# Designing a minibinder for MntR

The target is the HTH-type transcriptional regulator MntR.

Target sequence: MPTPSMEDYIEKIYSLIETKGYARVSDIADELFVHPSSVTKMVQKLDKDEYLIYEKYRGLILTPKGTQMGKRLLERHALLESFLSIIGVDPSHIYHDVEGIEHHLSWNSIDRIGDVVQFFENHPDALKTLKAMETTKPETKE

Starting binder sequence: QRITREQARRIRRSLRNLLEEDPSEAAYQDFLALLRKRLGPAFENDRELQRELREIYREYASR

Predicted starting complex, target first:
Amino acid sequence: MPTPSMEDYIEKIYSLIETKGYARVSDIADELFVHPSSVTKMVQKLDKDEYLIYEKYRGLILTPKGTQMGKRLLERHALLESFLSIIGVDPSHIYHDVEGIEHHLSWNSIDRIGDVVQFFENHPDALKTLKAMETTKPETKE
Amino acid sequence: QRITREQARRIRRSLRNLLEEDPSEAAYQDFLALLRKRLGPAFENDRELQRELREIYREYASR
């Protein structure tokens, strides 16, 4: 399984390829706020683990494994934001809370959270009932 | 120019990844220097981000 650092690289590479059509070492370094030498080392590791193919002088290409993971990682972040919003978390906390948990959940847990989000999207009456619970509780001090 | 929420998220993540490998103050100060060079006033004026980065460093330095 990729480490959190490997996930950050895969996610960024996927995003760059989707928006620009390519991902250069210098673009990755700028976007991730790391030195270019760190990017080269990580890209070689990702190549070894078959997330991408790195050819000196020709650039890098995500494998099907890397593409699927990159898409899944972007969707994970958005899903967790949606989940916290649906259950009523104050928007001012959502970024911090997603950042704190997104690398620490199993994919099984992410999938079940996805099911919960889909359930409430498909059952507005249930969402209304859930949100009504907020009016029966005193405001928390946080 | 201002640091966007996505950029700030990435900056915090990159510092955590760095400190997992090297929790030294030297590594932390080098990271701040990188941000100053690349972001200039946008970073210098973002006191909230600077506070958050310091908190992250202290978290790793106490391990």
């Amino acid at each position: 399984m990729p480490t959190p650092s490997m996930e950050d690289y895969i996610e960024k590479i996927y995003s760059l390829i989707e928006t620009k059509g390519y991902a250069r070492v210098s673009d990755i370094a700028d976007e991730l706020f790391v030195h270019p030498s760190s990017v080269t080392k990580m890209v070689q590791k990702l190549d070894k683990d078959e997330y991408l193919i790195y050819e000196k002088y020709r650039g890098l290409i995500l494998t099907p494994k890397g593409t699927q993971m990159g898409k899944r990682l972007l969707e994970r972040h958005a899903l967790l934001e949606s989940f916290l919003s649906i259950i009523g978390v104050d928007p001012s906390h959502i970024y911090h809370d997603v950042e704190g948990i997104e690398h620490h959940l199993s994919w099984n847990s992410i999938d079940r959270i996805g099911d919960v989000v889909q359930f409430f999207e498909n059952h507005p009456d249930a969402l209304k009932t859930l949100k009504a619970m907020e009016t029966t509780k005193p405001e928390t001090k946080e | 120019q201002r640091i966007t929420r996505e950029q700030a998220r990435r900056i915090r993540r990159s510092l955590r990844n760095l400190l997992e490998e090297d929790p030294s103050e030297a590594a932390y100060q080098d990271f701040l220097a990188l941000l100053r060079k690349r972001l200039g006033p946008a970073f210098e004026n973002d006191r909230e981000l600077q506070r958050e980065l310091r908190e992250i460093y202290r978290e790793y330095a106490s391990r």

Every complex described here is a computed model, and every binding outcome is a prediction drawn from such models rather than a measurement.

## 1. What does R13E do?

Predicted affinity falls relative to the starting design, which remains the reference, meaning the best design so far. Arg13, in the binder's first helix, forms salt bridges with target Asp8 and Glu102 and a hydrogen bond with His103. The mutant cannot be placed reliably on the target, but a glutamate would probably be repelled by those two acids.

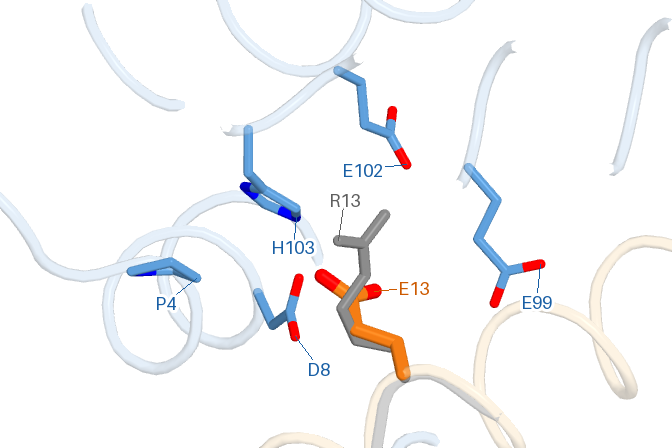
R13E near target Asp8, Glu102 and His103, with the old side chain gray, the new one orange and target residues blue. Throughout, dashed lines are the polar contacts of just the one model drawn; the text goes by what most predictions agree on, which may be fewer bonds.

## 2. How do D30K and R38W fare together?

The modelled interaction gets weaker. In the binder's second helix, Asp30 hydrogen-bonds to target His35, while Arg38 bonds to the backbone of target Ala29 and Val34 and pairs with the target's own Asp30. The mutant's binding position is uncertain. Lysine reverses a charge and tryptophan lacks arginine's spread of hydrogen-bond donors, so either swap could be responsible.

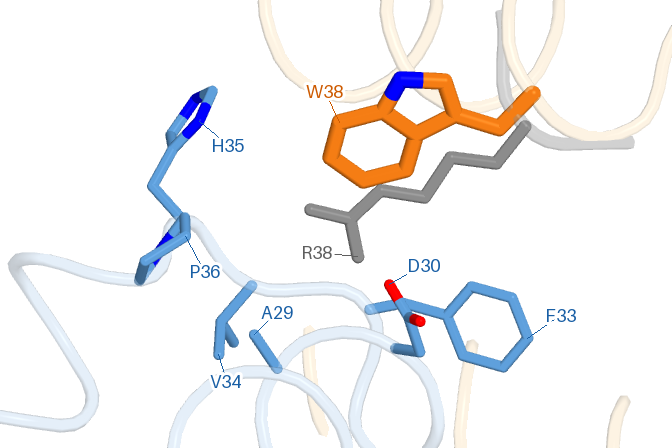
R38W beside target Ala29, Asp30 and Val34.

## 3. What follows from R13H with L39M?

This pair lowers predicted affinity and leaves no dependable picture of the complex. Histidine is shorter than arginine and mostly neutral, so it is unlikely to keep the salt bridges to target Asp8 and Glu102. Binder Leu39, in the second helix, rests against target Phe33, and a more flexible methionine there may also contribute.

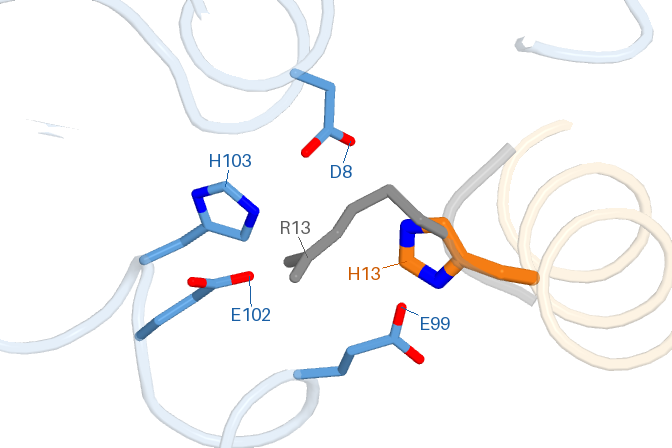
R13H among target Asp8, Glu99, Glu102 and His103.

## 4. What happens with R12N and N17D?

Predicted affinity drops. On the reference's first helix, Arg12 forms a salt bridge with target Glu99, and Asn17 touches target Ser5 and hydrogen-bonds to Asp8. The new contacts are unresolved, but removing a positive charge and adding a negative one plausibly suits this acidic surface poorly.

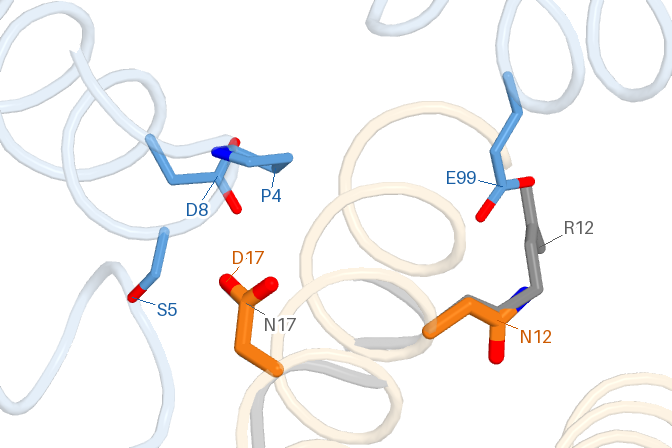
R12N and N17D with target Ser5, Asp8 and Glu99.

## 5. How does the interface respond to R9E?

Predicted affinity is about unchanged, and the reference is kept. Binder Arg9, in the first helix, pairs with target Glu11 and Glu102 and lies against His77. Glutamate instead contacts target Tyr95 and His96, hydrogen-bonding to the latter. Among other shifts, binder Arg10 gains a salt bridge to target Glu99 and no longer sits near the like-charged Lys12. This rearrangement may offset the lost salt bridges.

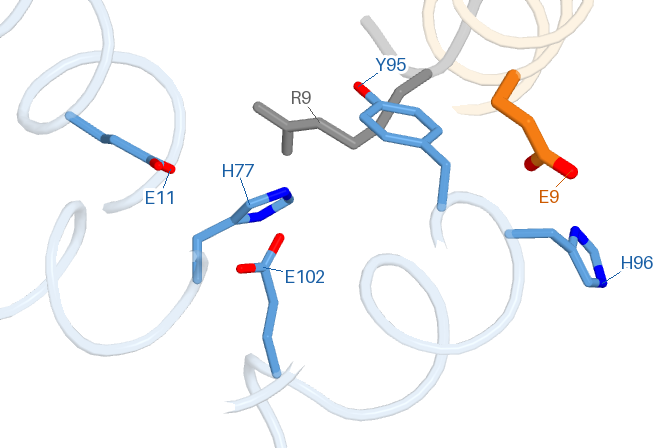
R9E with target Glu11, His77, Tyr95, His96 and Glu102.

## 6. What comes of I11L plus R12H?

The result is a weaker modelled interaction, with no trustworthy placement of the mutant. Binder Ile11, in the first helix, meets the ring of target Phe33, and leucine offers similar hydrophobicity in a different shape. Histidine at binder position 12 would probably lose the salt bridge to target Glu99, though the two effects cannot be separated.

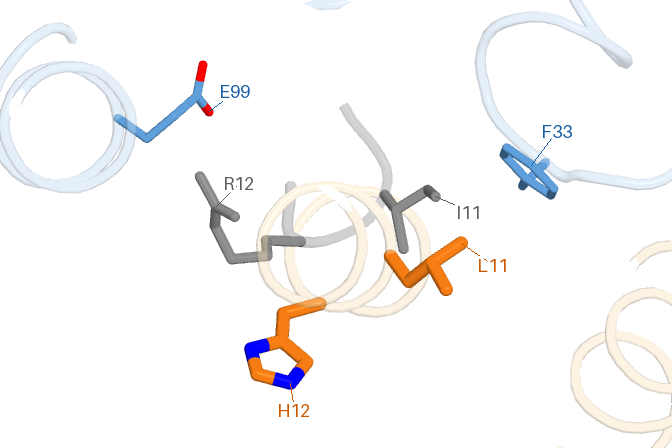
I11L and R12H beside target Phe33 and Glu99.

## 7. What if R13H is paired with R5L?

Predicted affinity falls. Binder Arg5, early in the first helix, lies against target Tyr95 and makes a hydrogen bond to it that a leucine side chain cannot. The mutant's contacts are uncertain. Both mutants containing R13H fare worse, which hints at a need for positive charge near target Asp8, although neither tests that swap alone.

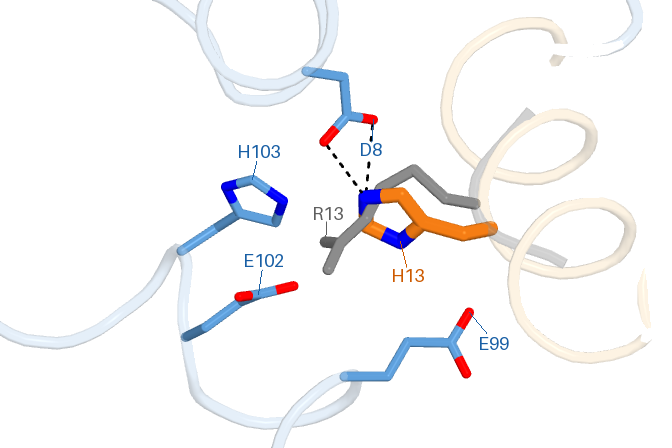
R13H facing target Asp8, Glu99, Glu102 and His103.

## 8. Where do I11K and F31I lead?

They weaken the modelled interaction. In the reference, Ile11 sits against target Phe33, which binder Phe31 in the second helix only grazes. No clear binding arrangement emerges for the mutant. Replacing a hydrophobic contact with a charged lysine may be costly, but F31I could share the blame.

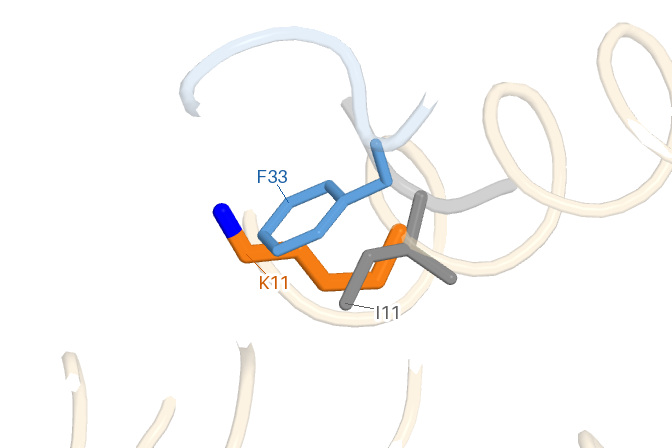
I11K next to target Phe33.

## 9. What is the effect of R12Y with D30N?

Predicted affinity declines, and the mutant's position on the target is ill defined. Tyrosine cannot replace the charge that binder Arg12 offers target Glu99. Asparagine at binder position 30 could in principle still hydrogen-bond to target His35, so the lost salt bridge is a reasonable but unproven explanation.

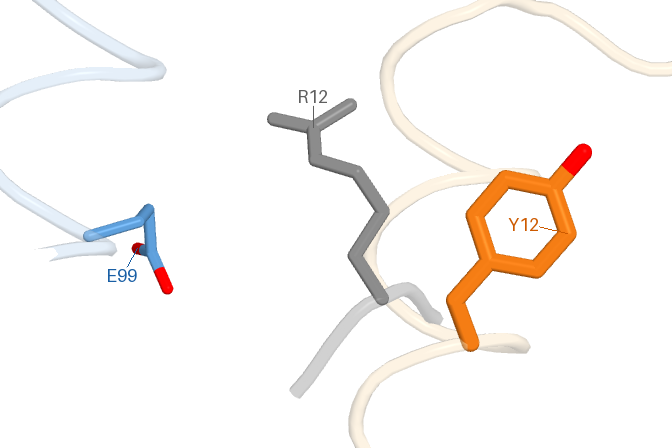
R12Y next to target Glu99.

## 10. And R12Y with S14A?

The modelled interaction gets weaker here too. Besides giving up the charge opposite target Glu99, the mutant loses the hydroxyl through which binder Ser14, in the first helix, bonds to the backbone of target Leu32. Either loss could matter, and the complex is too uncertain to show what replaces them.

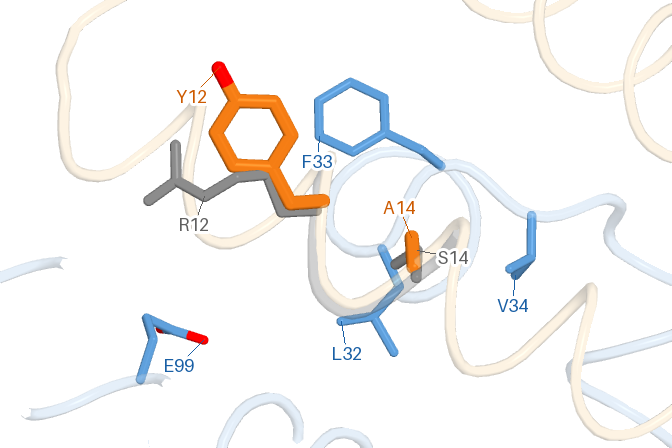
R12Y and S14A with target Leu32, Phe33, Val34 and Glu99.

## 11. What do F31K and L35V do together?

Predicted affinity rises sharply, and this mutant becomes the reference, carrying both second-helix swaps forward. Where binder Phe31 hardly reaches target Phe33, Lys31 donates a hydrogen bond to that residue's backbone. Binder Leu35 leans on the same residue, whereas the smaller Val35 makes no lasting target contact. In the binder's first helix, Glu6 gains a hydrogen bond to target Tyr95, and Gln7 settles against target Phe33.

The long, flexible lysine may supply a useful anchor, and valine may leave room for the helices to seat differently. Neither swap is tested alone, so the credit belongs to the pair.

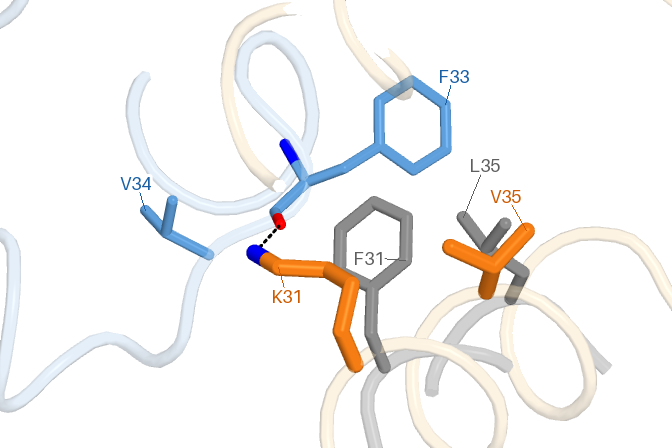
F31K and L35V near target Phe33 and Val34.

## 12. How do R5A and L34F compare with the new reference?

The modelled interaction becomes much weaker. In the reference, Arg5 rests on target Tyr95, and Leu34 in the second helix fits against target Phe33, Val34 and His35. Alanine may be too short for the first contact and phenylalanine too bulky for the second, but there is no reliable model of the mutant complex to check either idea.

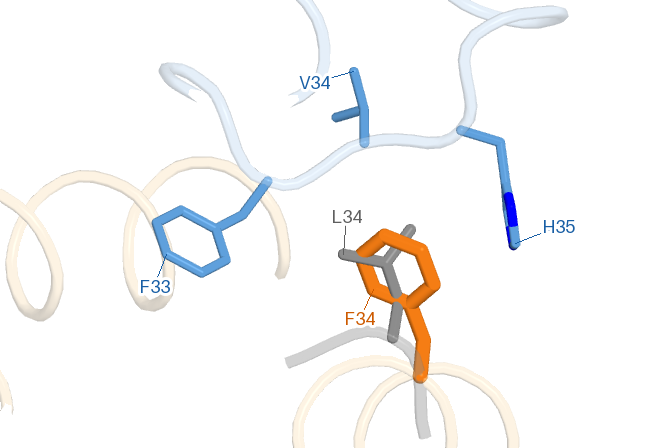
L34F beside target Phe33, Val34 and His35.

## 13. What does R13K change?

Predicted affinity rises, and R13K joins F31K and L35V in the reference. Just before this swap, binder Arg13 contacts target Asp8 and His103, with a salt bridge to the former and a hydrogen bond to the latter. Lys13 keeps both bonds, lies against target Glu99 and restores the salt bridge to Glu102 seen in the starting design. Binder Ser14 also gains a hydrogen bond to the backbone of target Phe33.

Unlike glutamate or histidine, lysine preserves a full positive charge, and its compact tip may fit among these acids better than arginine's broad one.

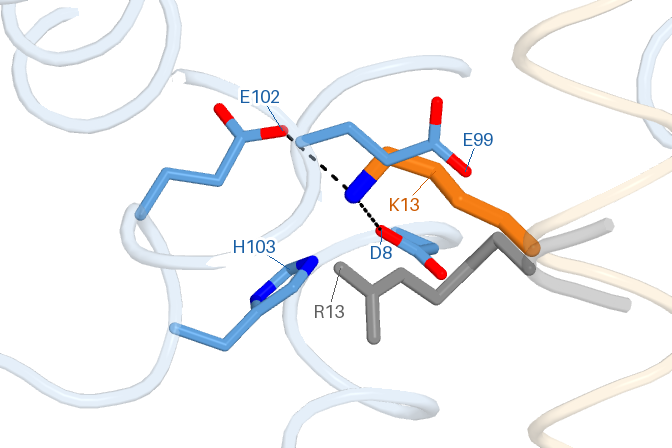
R13K among target Asp8, Glu99, Glu102 and His103.

## 14. How does L34P fare?

Predicted affinity falls steeply. Proline still touches target Phe33, Val34 and His35, as leucine does. However, binder Arg38 loses its hydrogen bonds to the backbone of target Ala29 and Val34, resting instead against target Asp30 and Phe33, and binder Ser14 loses its bond to Phe33. Proline has no backbone NH to support a helix, so it may distort the second helix and displace these anchors.

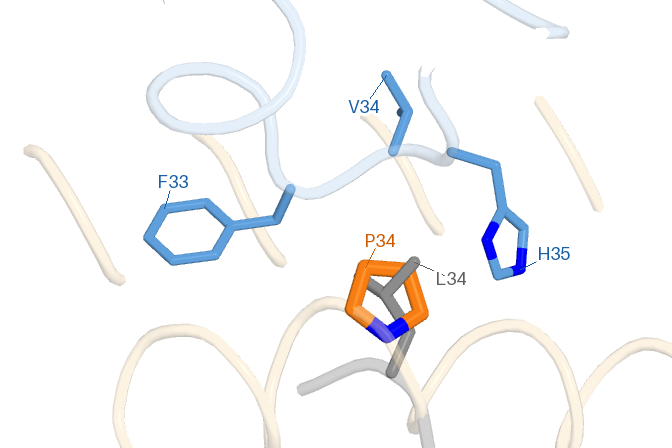
L34P with target Phe33, Val34 and His35.

## 15. What about R5E with L34M?

A far weaker modelled interaction results. Methionine meets the same target residues as binder Leu34, but Glu5 does not hold the contact that Arg5 makes with target Tyr95. Binder Arg9 also loses its links to target His77 and Glu102, although Lys13 gains a salt bridge to target Glu99. The pattern suggests a disturbed first helix, without ruling out a cost from L34M.

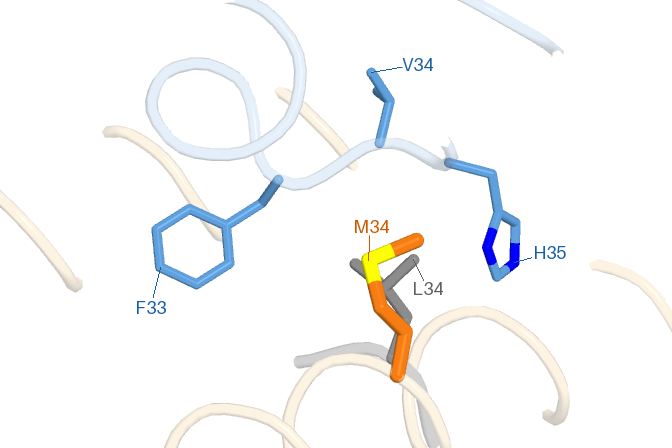
L34M near target Phe33, Val34 and His35.

## 16. What happens with R38Y?

Predicted affinity drops a long way, and the mutant has no well-defined position on the target. Binder Arg38 reaches the backbone of target Ala29 and Val34 with a tip that can donate several hydrogen bonds. Tyrosine's rigid ring and lone hydroxyl probably cannot reproduce this, a reading consistent with the earlier mutant containing R38W.

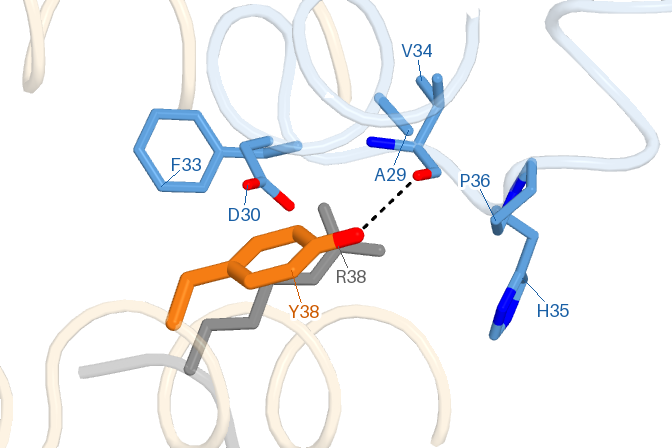
R38Y beside target Ala29, Asp30 and Val34.

## 17. What is the effect of R10N?

The modelled interaction weakens. Binder Arg10, in the first helix, forms a salt bridge with target Glu11 and lies along Leu32 and Phe33, though it also sits near the target's positive Lys12. Asparagine keeps the Leu32 contact and bonds to the backbone of target Glu31, while binder Glu6 pairs with Lys12. These gains apparently fail to repay the loss of arginine's Glu11 and Phe33 contacts and of binder Ser14's bond to Phe33.

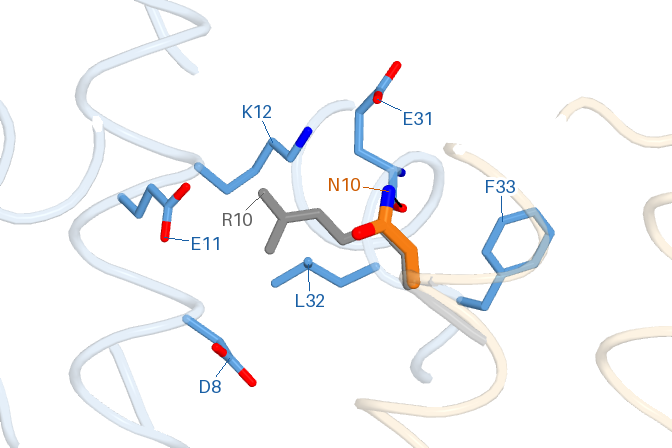
R10N with target Glu11, Lys12, Glu31, Leu32 and Phe33.

## 18. How does S14N turn out?

It brings a large fall in predicted affinity. Binder Ser14 hydrogen-bonds to the backbone of both target Leu32 and Phe33. Asparagine keeps only the Leu32 bond and presses against Leu32 and Val34, while binder Arg10 loses contact with Phe33. The longer amide seems unable to match the geometry of serine's small hydroxyl.

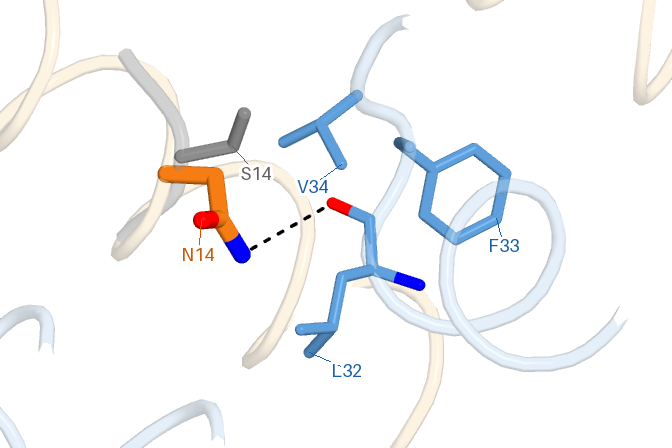
S14N beside target Leu32, Phe33 and Val34.

## 19. What does S14A do on its own?

The modelled interaction gets much weaker, so the reference stands. Alanine touches target Phe33 but cannot make either of serine's hydrogen bonds. Binder Arg10 also loses its salt bridge to target Glu11, while binder Arg9 and Lys13 gain bridges to target Glu99. Taken with S14N, this suggests that the position needs a precisely placed hydroxyl, and that neither small size nor polarity alone is enough.

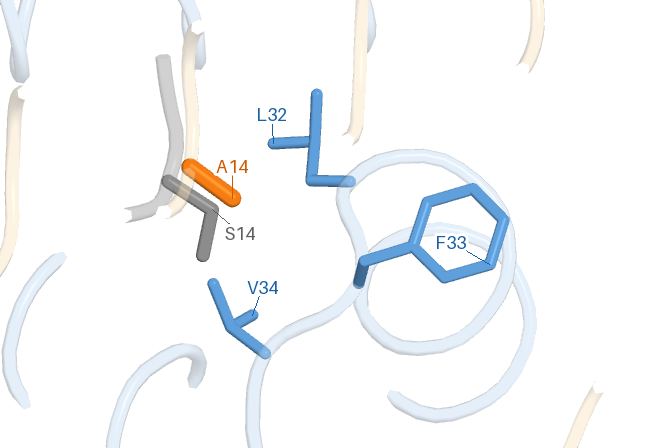
S14A beside target Leu32, Phe33 and Val34.

## The resulting design

The best design overall carries R13K, F31K and L35V, and its predicted affinity is far higher than that of the starting binder.

Final binder sequence: QRITREQARRIRKSLRNLLEEDPSEAAYQDKLALVRKRLGPAFENDRELQRELREIYREYASR

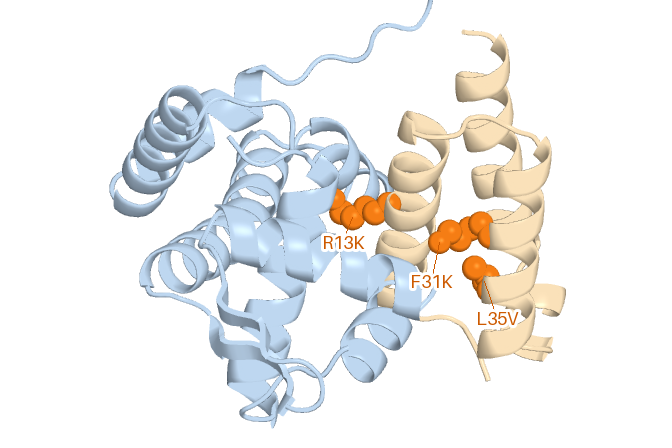
The whole final complex, with the target pale blue, the binder pale orange and the side chains changed by R13K, F31K and L35V as orange spheres.

## What does MntR want from a binder?

The predictions favor a positively charged first helix facing the target's Asp8, Glu11, Glu99 and Glu102. Lysine is the best residue tried at binder position 13, and arginine does better than asparagine at 10. Binder Arg12, opposite target Glu99, and Arg5, against target Tyr95, also look worth keeping, though that evidence comes only from paired swaps. Position 9 is more forgiving and tolerates a charge reversal.

Around the target's Phe33 loop, the models favor hydrogen bonds to the backbone, supplied by a small serine at binder position 14 and a long arginine at 38. Binder Lys31 adds another and is favored in combination with Val35. Hydrophobic binder residues Ile11, Leu34 and Leu39 complete the contact with Phe33.

The predictions argue against an acid at binder position 13, proline at 34, an aromatic ring at 38, and either enlarging or trimming Ser14. In these models, touching the same target residues is not enough when the charge pairs and backbone hydrogen bonds around them are lost.